Substitutions in a nanobody against a DUF2190 protein

The target is a DUF2190 domain-containing protein from Corynebacterium, and the sequence used here may be just one domain of it.

Target sequence: MHYTNQAKDLFNPGTDLTAAASAPVAGKTFVTISGAPTRGLFQVATATPGTTALGVAKYDAATGDLVGIARGHRIITVTAGEALPAGTTVQVGTNGQAVALTDGTPVGITMDTAAAGTDCYIALR

The binder is a 115-residue nanobody, starting from this sequence: QVQLQESGGGLVQAGGSLRLSCAASGSIPGFLAMTWYRQAPGKQREWVATMSYLDRTNYASSVEGRFTLSRDNAKNTVYLQMNSLKPEDTAVYYCNLWTLYGDYWGQGTQVTVSS

Predicted starting complex, target first:
């Protein structure tokens, strides 16, 4: 099986979920529930800035595709929406990318330093 | 098992100060952050402030400049210094310890700010 834009795990306790994308999602970005379950699969889309997230998409998925979702207690690459020093608590930013926490919901913490637009290892909440 | 104990809550007049403490028992493998949340009656729990494993702090905009986190590693304790308190700060304050292996919560401490 070939996946595009795959996230890399640094620490994975085996808590992945499978969902259906209700819109295109990019790997290494935060996703959230977007609709009621259909045929036993809940629907996900890119998380809204500042809100909670179900987890991180493990790879790119088109509308209607299955997507693996990395959930909490896990260290995985997430696209940094801005420069992020290690030890920074993050919230969902634009396009589901990680940004420094301000007034949103905390969704993780950086385990590495990353420049804007690059992969950042993030311990997921 | 990790135990969290909050203390330092109470009744205070507007403009006053309180210092909350969150003490954790024992060694805490996988430590990521210690976070304060609060919940006023009839409202959802809200994030207040967090201190990461590298001592980076973040504050909700409603408390920034008035609340300050610090820690005492020898006592395995994080403090929340709350200055210039407002009636809007009235809530039960909860300490949360976030680790790679799970979250731990204290029982909460009541803060009441009278006008």
């Amino acid at each position: 099986m070939h996946y595009t834009n795959q996230a890399k795990d640094l620490f994975n306790p085996g808590t992945d979920l499978t969902a259906a994308a209700s819109a295109p999602v990019a790997g290494k970005t935060f996703v959230t529930i977007s609709g009621a379950p259909t045929r036993g699969l809940f629907q996900v889309a890119t998380a809204t800035p500042g809100t909670t997230a179900l987890g991180v998409a493990k790879y790119d998925a088109a509308t209607g595709d299955l997507v693996g979702i990395a959930r909490g207690h896990r260290i995985i690459t997430v696209t940094a929406g801005e420069a992020l020093p290690a030890g920074t608590t993050v919230q969902v930013g634009t396009n589901g990318q990680a940004v420094a926490l301000t007034d949103g919901t905390p969704v993780g913490i950086t385990m590495d330093t990353a420049a804007a637009g690059t992969d950042c290892y993030i311990a997921l909440r | 098992q990790v135990q969290l104990q909050e203390s330092g809550g109470g009744l205070v007049q507007a403009g006053g100060s309180l210092r909350l403490s969150c003490a954790a028992s024992g060694s805490i493998p996988g430590f990521l952050a210690m976070t304060w949340y609060r919940q006023a009656p009839g409202k959802q729990r809200e994030w207040v402030a967090t201190m990461s494993y590298l001592d980076r702090t973040n504050y909700a905009s409603s408390v920034e400049g008035r609340f300050t986190l610090s820690r005492d590693n020898a006592k395995n304790t994080v403090y929340l210094q709350m200055n210039s308190l407002k009636p809007e700060d009235t809530a039960v304050y909860y300490c949360n310890l976030w680790t790679l292996y799970g979250d731990y919560w204290g029982q909460g401490t009541q803060v009441t700010v009278s006008s």

The site combines target strand residues, including G87, T89, I109 and A123, with loop residues such as A86, L101, P106, M111 and R125. Numbering runs sequentially along each chain, without an antibody numbering scheme. All structures and binding effects described here are computed, and none is an experimental measurement.

Substitutions are always in the binder. Each variant is compared with the template, meaning the best design so far, which is initially the starting nanobody.

Problem: What follows from L to I at position 32 together with Y to R at position 53?

Solution: The calculation strongly disfavors the pair and finds no reliable complex. In the template, L32 in CDR1 lies against target I109, M111 and A123, while Y53 in CDR2 covers G87, I109 and M111 and hydrogen bonds to the T110 backbone. Reshaping one side chain and charging the other may spoil this greasy patch, though their effects cannot be separated.

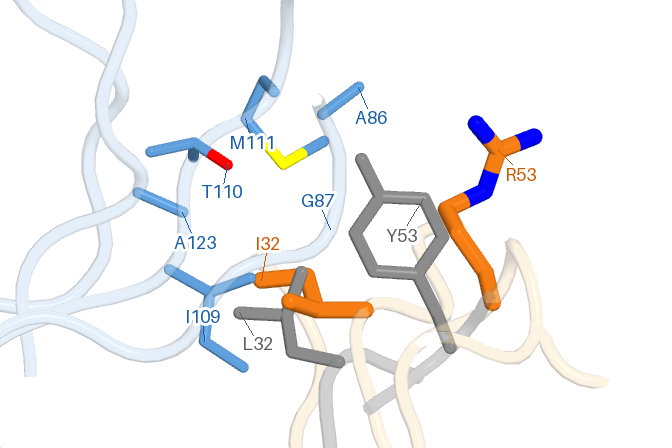
L to I at position 32 and Y to R at position 53 near target I109 and M111, with old side chains gray, new ones orange and target residues blue. These views use one predicted model apiece and draw its polar contacts as dashes; the text counts only contacts that most of the models share.

Problem: How does G to A at position 102 fare?

Solution: It is predicted to be neutral, and the template stays. This CDR3 residue only grazes target H73 with or without the methyl group. Binder T50 loses contact with target T89 at no evident cost.

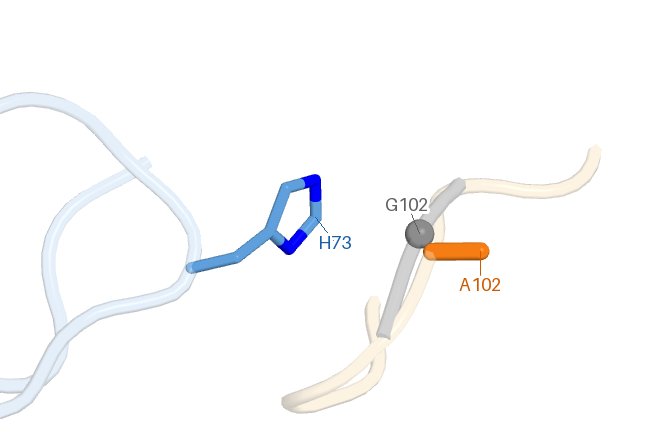
G to A at position 102, beside target H73.

Problem: What about N to D at position 58 with D to H at position 103?

Solution: The result is a predicted loss. N58 in CDR2 touches target L101 and hydrogen bonds to its backbone, whereas D58 only skims G87, T88 and T89. In CDR3, the salt bridge from binder D103 to target R125 becomes a simple contact with histidine. New hydrogen bonds, from binder Y37 to R125 and binder R56 to T88, apparently do not compensate. Either substitution could be responsible.

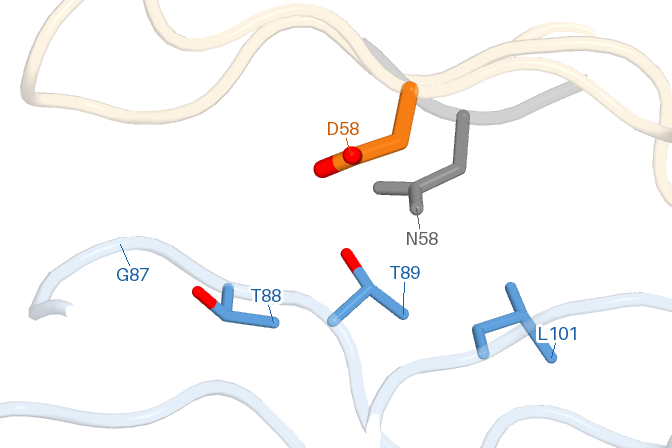
N to D at position 58, with target G87, T88, T89 and L101.

Problem: What happens with Y to L at position 53 and W to I at position 98?

Solution: Binding is predicted to weaken sharply, with no dependable placement of the nanobody. W98 in CDR3 normally spans target G108, I109, A123, L124 and R125, next to the patch under Y53. Both replacements are hydrophobic, so the pair suggests that greasiness alone cannot replace the breadth of these rings or the tyrosine's hydrogen bond.

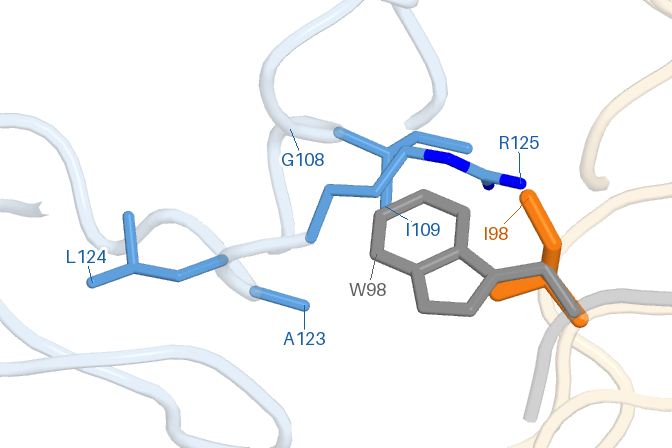
W to I at position 98, laid onto the template's pose, with target G108, I109, A123, L124 and R125.

Problem: How do R to V at position 56 and G to S at position 102 compare with the template?

Solution: Together they are predicted to be harmless, without improving on it. R56 in CDR2 rests against target P85 and G87 and hydrogen bonds to the A86 backbone, while valine keeps only the G87 contact. S102 stays at the fringe of target H73. The arginine's extra contacts appear dispensable, at least in this pairing.

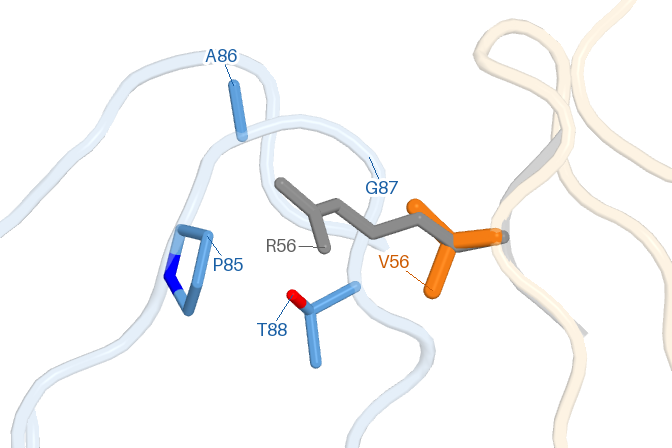
R to V at position 56, near target P85, A86 and G87.

Problem: What is the effect of L to R at position 32 plus A to P at position 33?

Solution: The pair is predicted to be highly deleterious and yields no trustworthy complex. Arginine brings a charge to the leucine's nonpolar seat on target I109, M111 and A123. A33 hardly reaches I109, but proline could distort the CDR1 backbone. This variant cannot tell those explanations apart.

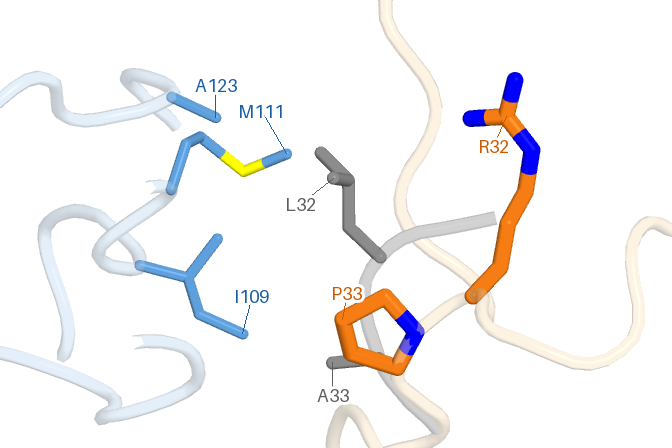
L to R at position 32 and A to P at position 33, laid onto the template's pose, with target I109, M111 and A123.

Problem: What comes of S to T at position 52 with L to K at position 54?

Solution: The calculation favors this CDR2 pair, which becomes the template. T52 keeps the serine's hydrogen bond to the target G87 backbone and its contacts with G87 and I109. K54 lies along target A86 and G87, as leucine does. Binder Y53 gains a hydrogen bond to the G87 backbone, while a few contacts elsewhere lapse, including a backbone hydrogen bond from binder S61 to target D103. Credit cannot yet go to either substitution.

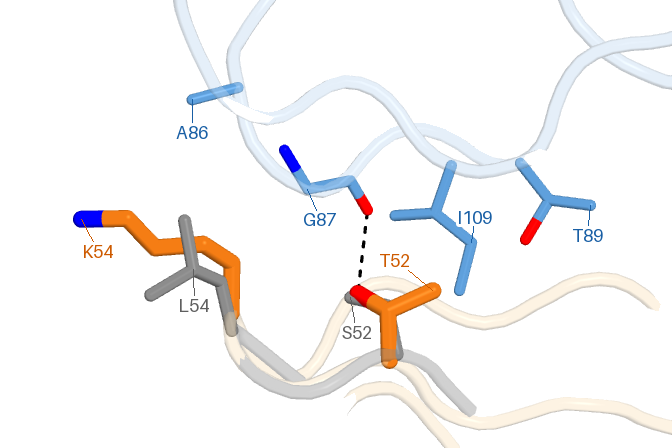
S to T at position 52 and L to K at position 54, with target A86, G87, T89 and I109.

Problem: With K54 in place, what does T to S at position 52 do?

Solution: It gives a predicted gain and is carried forward. Local contacts are unchanged, but in the framework, W47 gains a hydrogen bond to the target G104 backbone and S61 gains hydrogen bonds to target D103. Dropping the methyl may let the nanobody settle better. The new template differs from the start only by K54, which isolates lysine as beneficial in the model, although its direct contacts do not explain why.

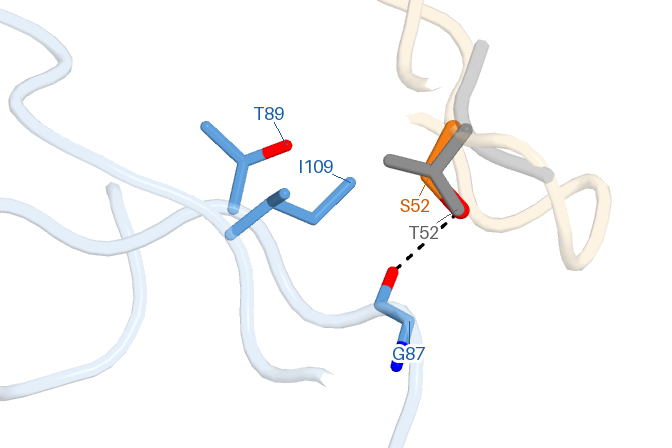
T to S at position 52, with target G87, T89 and I109.

Problem: How does D to S at position 103 perform?

Solution: It is predicted to be very harmful, leaving the docking uncertain. Serine is short and uncharged and cannot form the salt bridge to target R125. With only this residue changed, the charge pair looks like a major anchor.

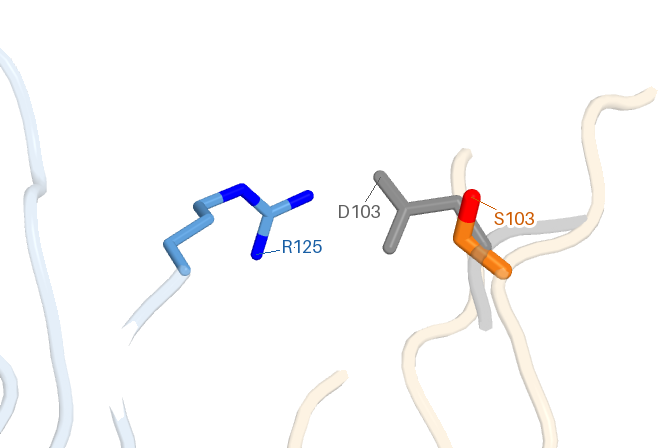
D to S at position 103, laid onto the template's pose, with target R125.

Problem: What results from S to A at position 52?

Solution: A large predicted loss follows. Alanine lacks the hydroxyl that serine and threonine share, loses the hydrogen bond to target G87, and only brushes G87, T89 and I109. The hydrogen bonds from binder W47 and N58 to the target backbone also disappear, suggesting that this hydroxyl helps position the wider interface.

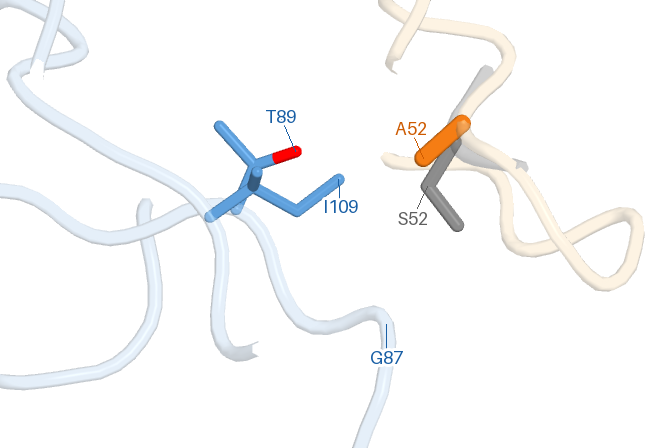
S to A at position 52, near target G87, T89 and I109.

Problem: What about L to V at position 32?

Solution: The calculation heavily disfavors it. Valine still meets target I109 and A123 but no longer M111, and binder W47, Y53 and N58 each lose a hydrogen bond. The patch seems to need leucine's reach as well as its nonpolar character.

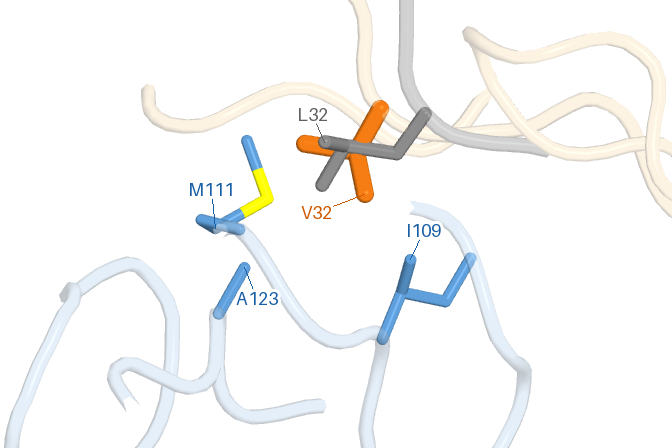
L to V at position 32, with target I109, M111 and A123.

Problem: What does L to R at position 32 do on its own?

Solution: It is predicted to weaken binding greatly, and no credible complex emerges. Arginine is thus damaging even without P33, probably because its long, charged side chain is ill suited to target I109, M111 and A123.

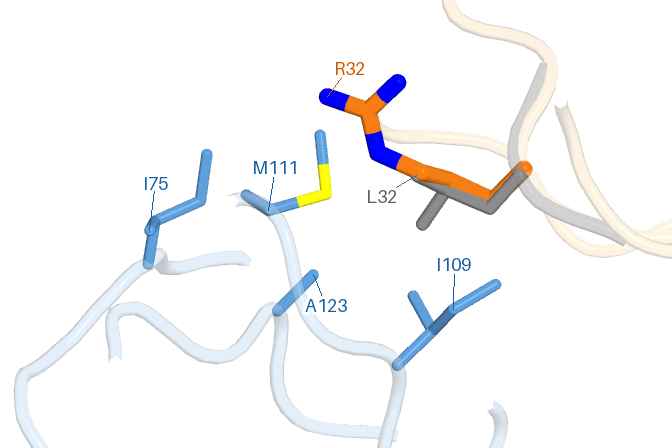
L to R at position 32, laid onto the template's pose, with target I75, I109, M111 and A123.

Problem: How does K to S at position 54 fare?

Solution: It is predicted to be strongly deleterious. Serine scarcely reaches target A86 and G87, and binder W47, N58 and W98 each lose an interaction. Leucine and lysine both offer a stretch of hydrocarbon to lay against this surface, so length is a plausible requirement.

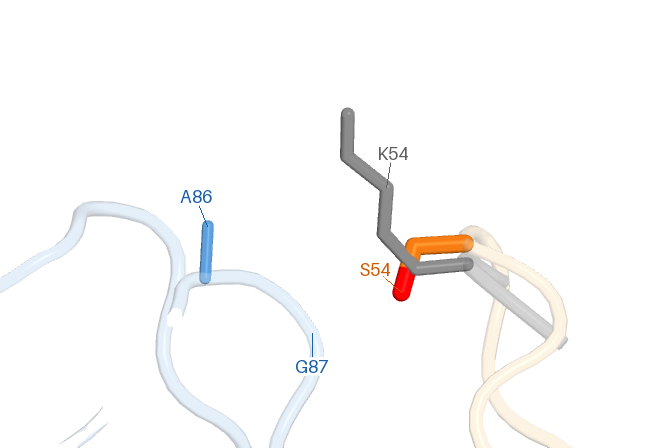
K to S at position 54, beside target A86 and G87.

Problem: What happens with Y to R at position 59 and L to P at position 100?

Solution: The predicted loss is large. Position 59 in CDR2 is marginal to target T102 either way. In CDR3, L100 rests on target I75, whereas proline merely grazes H73. Binder L32 also leaves target A123, and W47 loses its hydrogen bond. Proline is the likelier culprit, removing a hydrophobic contact and constraining the loop, but it is not tested alone.

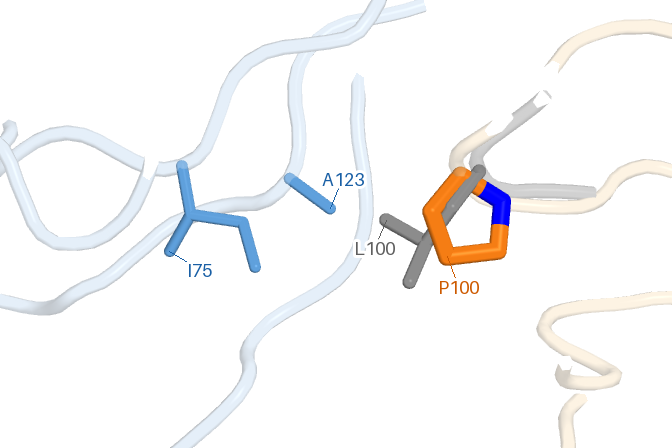
L to P at position 100, with target I75 and A123.

Problem: What follows from Y to S at position 53 with W to E at position 98?

Solution: The calculation disfavors them by a wide margin and cannot place the nanobody reliably. Both rings around target I109 are gone. Glutamate could in principle pair with target R125, but these polar residues probably leave too much nonpolar surface uncovered.

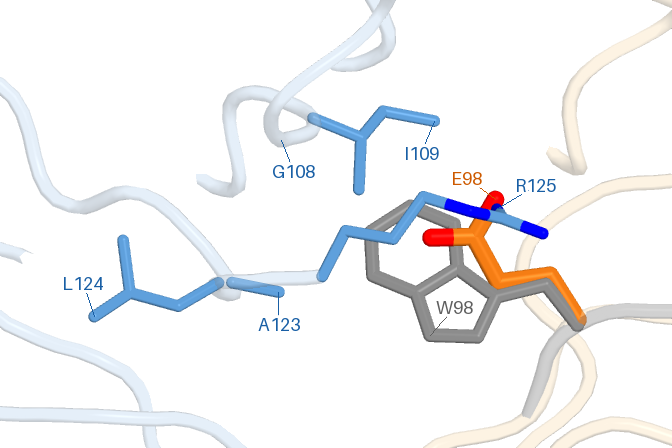
W to E at position 98, laid onto the template's pose, with target G108, I109, A123, L124 and R125.

Problem: What is the effect of Y to Q at position 53 alone?

Solution: It is predicted to be severely harmful, with no convincing bound arrangement. Y53 hydrogen bonds to the target backbone at G87 and T110 while covering I109 and M111. Glutamine can form hydrogen bonds but has no flat ring, so tyrosine's combination of the two likely matters.

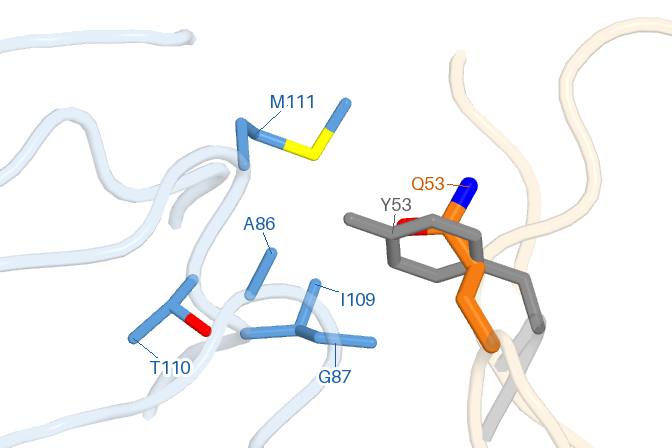
Y to Q at position 53, with target G87, I109, T110 and M111.

Problem: What comes of T to I at position 50?

Solution: It is predicted to strengthen binding and joins the template. This CDR2 residue trades a contact with target T89 for one with P106, and binder W47 gains contact with target D103. Isoleucine's larger, nonpolar side chain plausibly suits the proline ring, which W47 also touches.

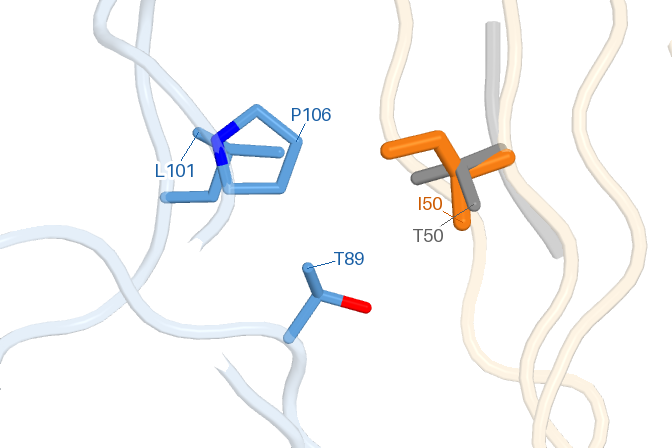
T to I at position 50, with target T89, L101 and P106.

Problem: How does D to A at position 103 perform?

Solution: It brings a steep predicted loss and no well-defined complex. Like serine, alanine cannot form a salt bridge with target R125. The earlier histidine variant retains contact with R125, which may explain its milder loss.

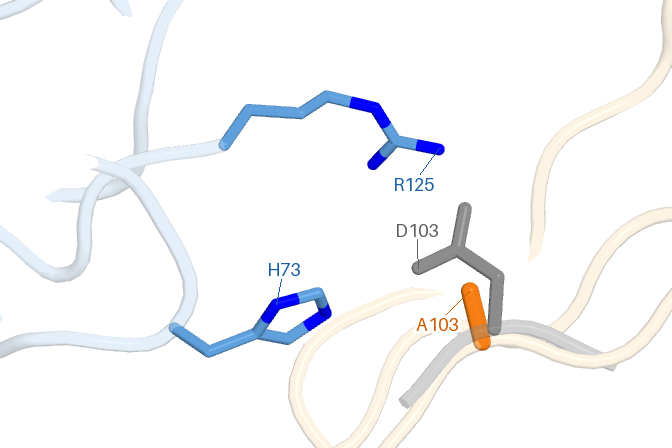
D to A at position 103, laid onto the template's pose, with target H73 and R125.

Problem: What does Y to Q at position 101 do?

Solution: It is predicted to be neutral and is not adopted. This CDR3 tyrosine only skims target F11 and H73, and glutamine still skims H73, so the ring appears to contribute little.

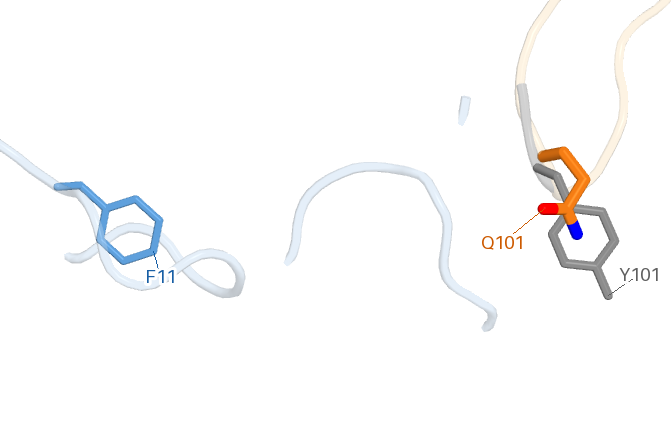
Y to Q at position 101, near target F11.

The best design overall carries T to I at position 50 and L to K at position 54. The calculation favors it strongly over the start and models its interface with confidence.

Final sequence: QVQLQESGGGLVQAGGSLRLSCAASGSIPGFLAMTWYRQAPGKQREWVAIMSYKDRTNYASSVEGRFTLSRDNAKNTVYLQMNSLKPEDTAVYYCNLWTLYGDYWGQGTQVTVSS

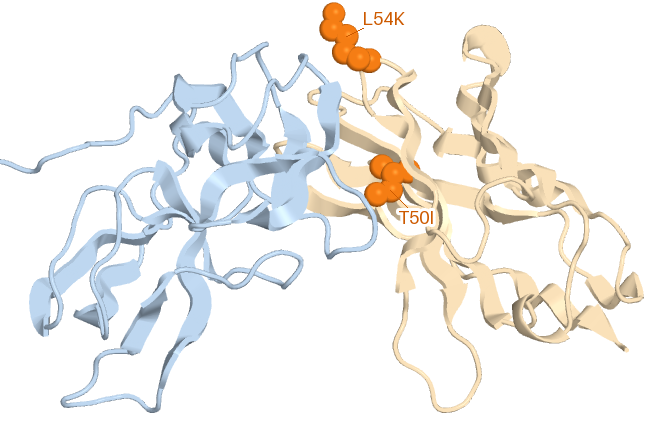
The whole final complex, with the target pale blue, the binder pale orange and the side chains that differ from the start as orange spheres.

The predictions favor a binder that covers the target's I109, M111 and A123 patch with leucine at position 32, tyrosine at 53 and tryptophan at 98, although W98 is only varied in pairs. Along target A86 and G87, they favor a small hydroxyl side chain at 52, preferably serine, and a long one at 54, preferably lysine. Target P106 suits nonpolar isoleucine at 50, and target R125 calls for aspartate at 103. Binder W47, N58 and S61 add hydrogen bonds along the target's L101 to G104 loop, N96 bonds to R125, and L100 covers I75. Binder positions 56, 101 and 102 tolerate the substitutions tried.

The models argue against shortening or charging position 32, replacing the aromatic rings at 53 and 98, removing the hydroxyl at 52, shrinking position 54 or giving up the salt bridge. Proline at 33 or 100 also merits caution, though each appears only alongside another substitution.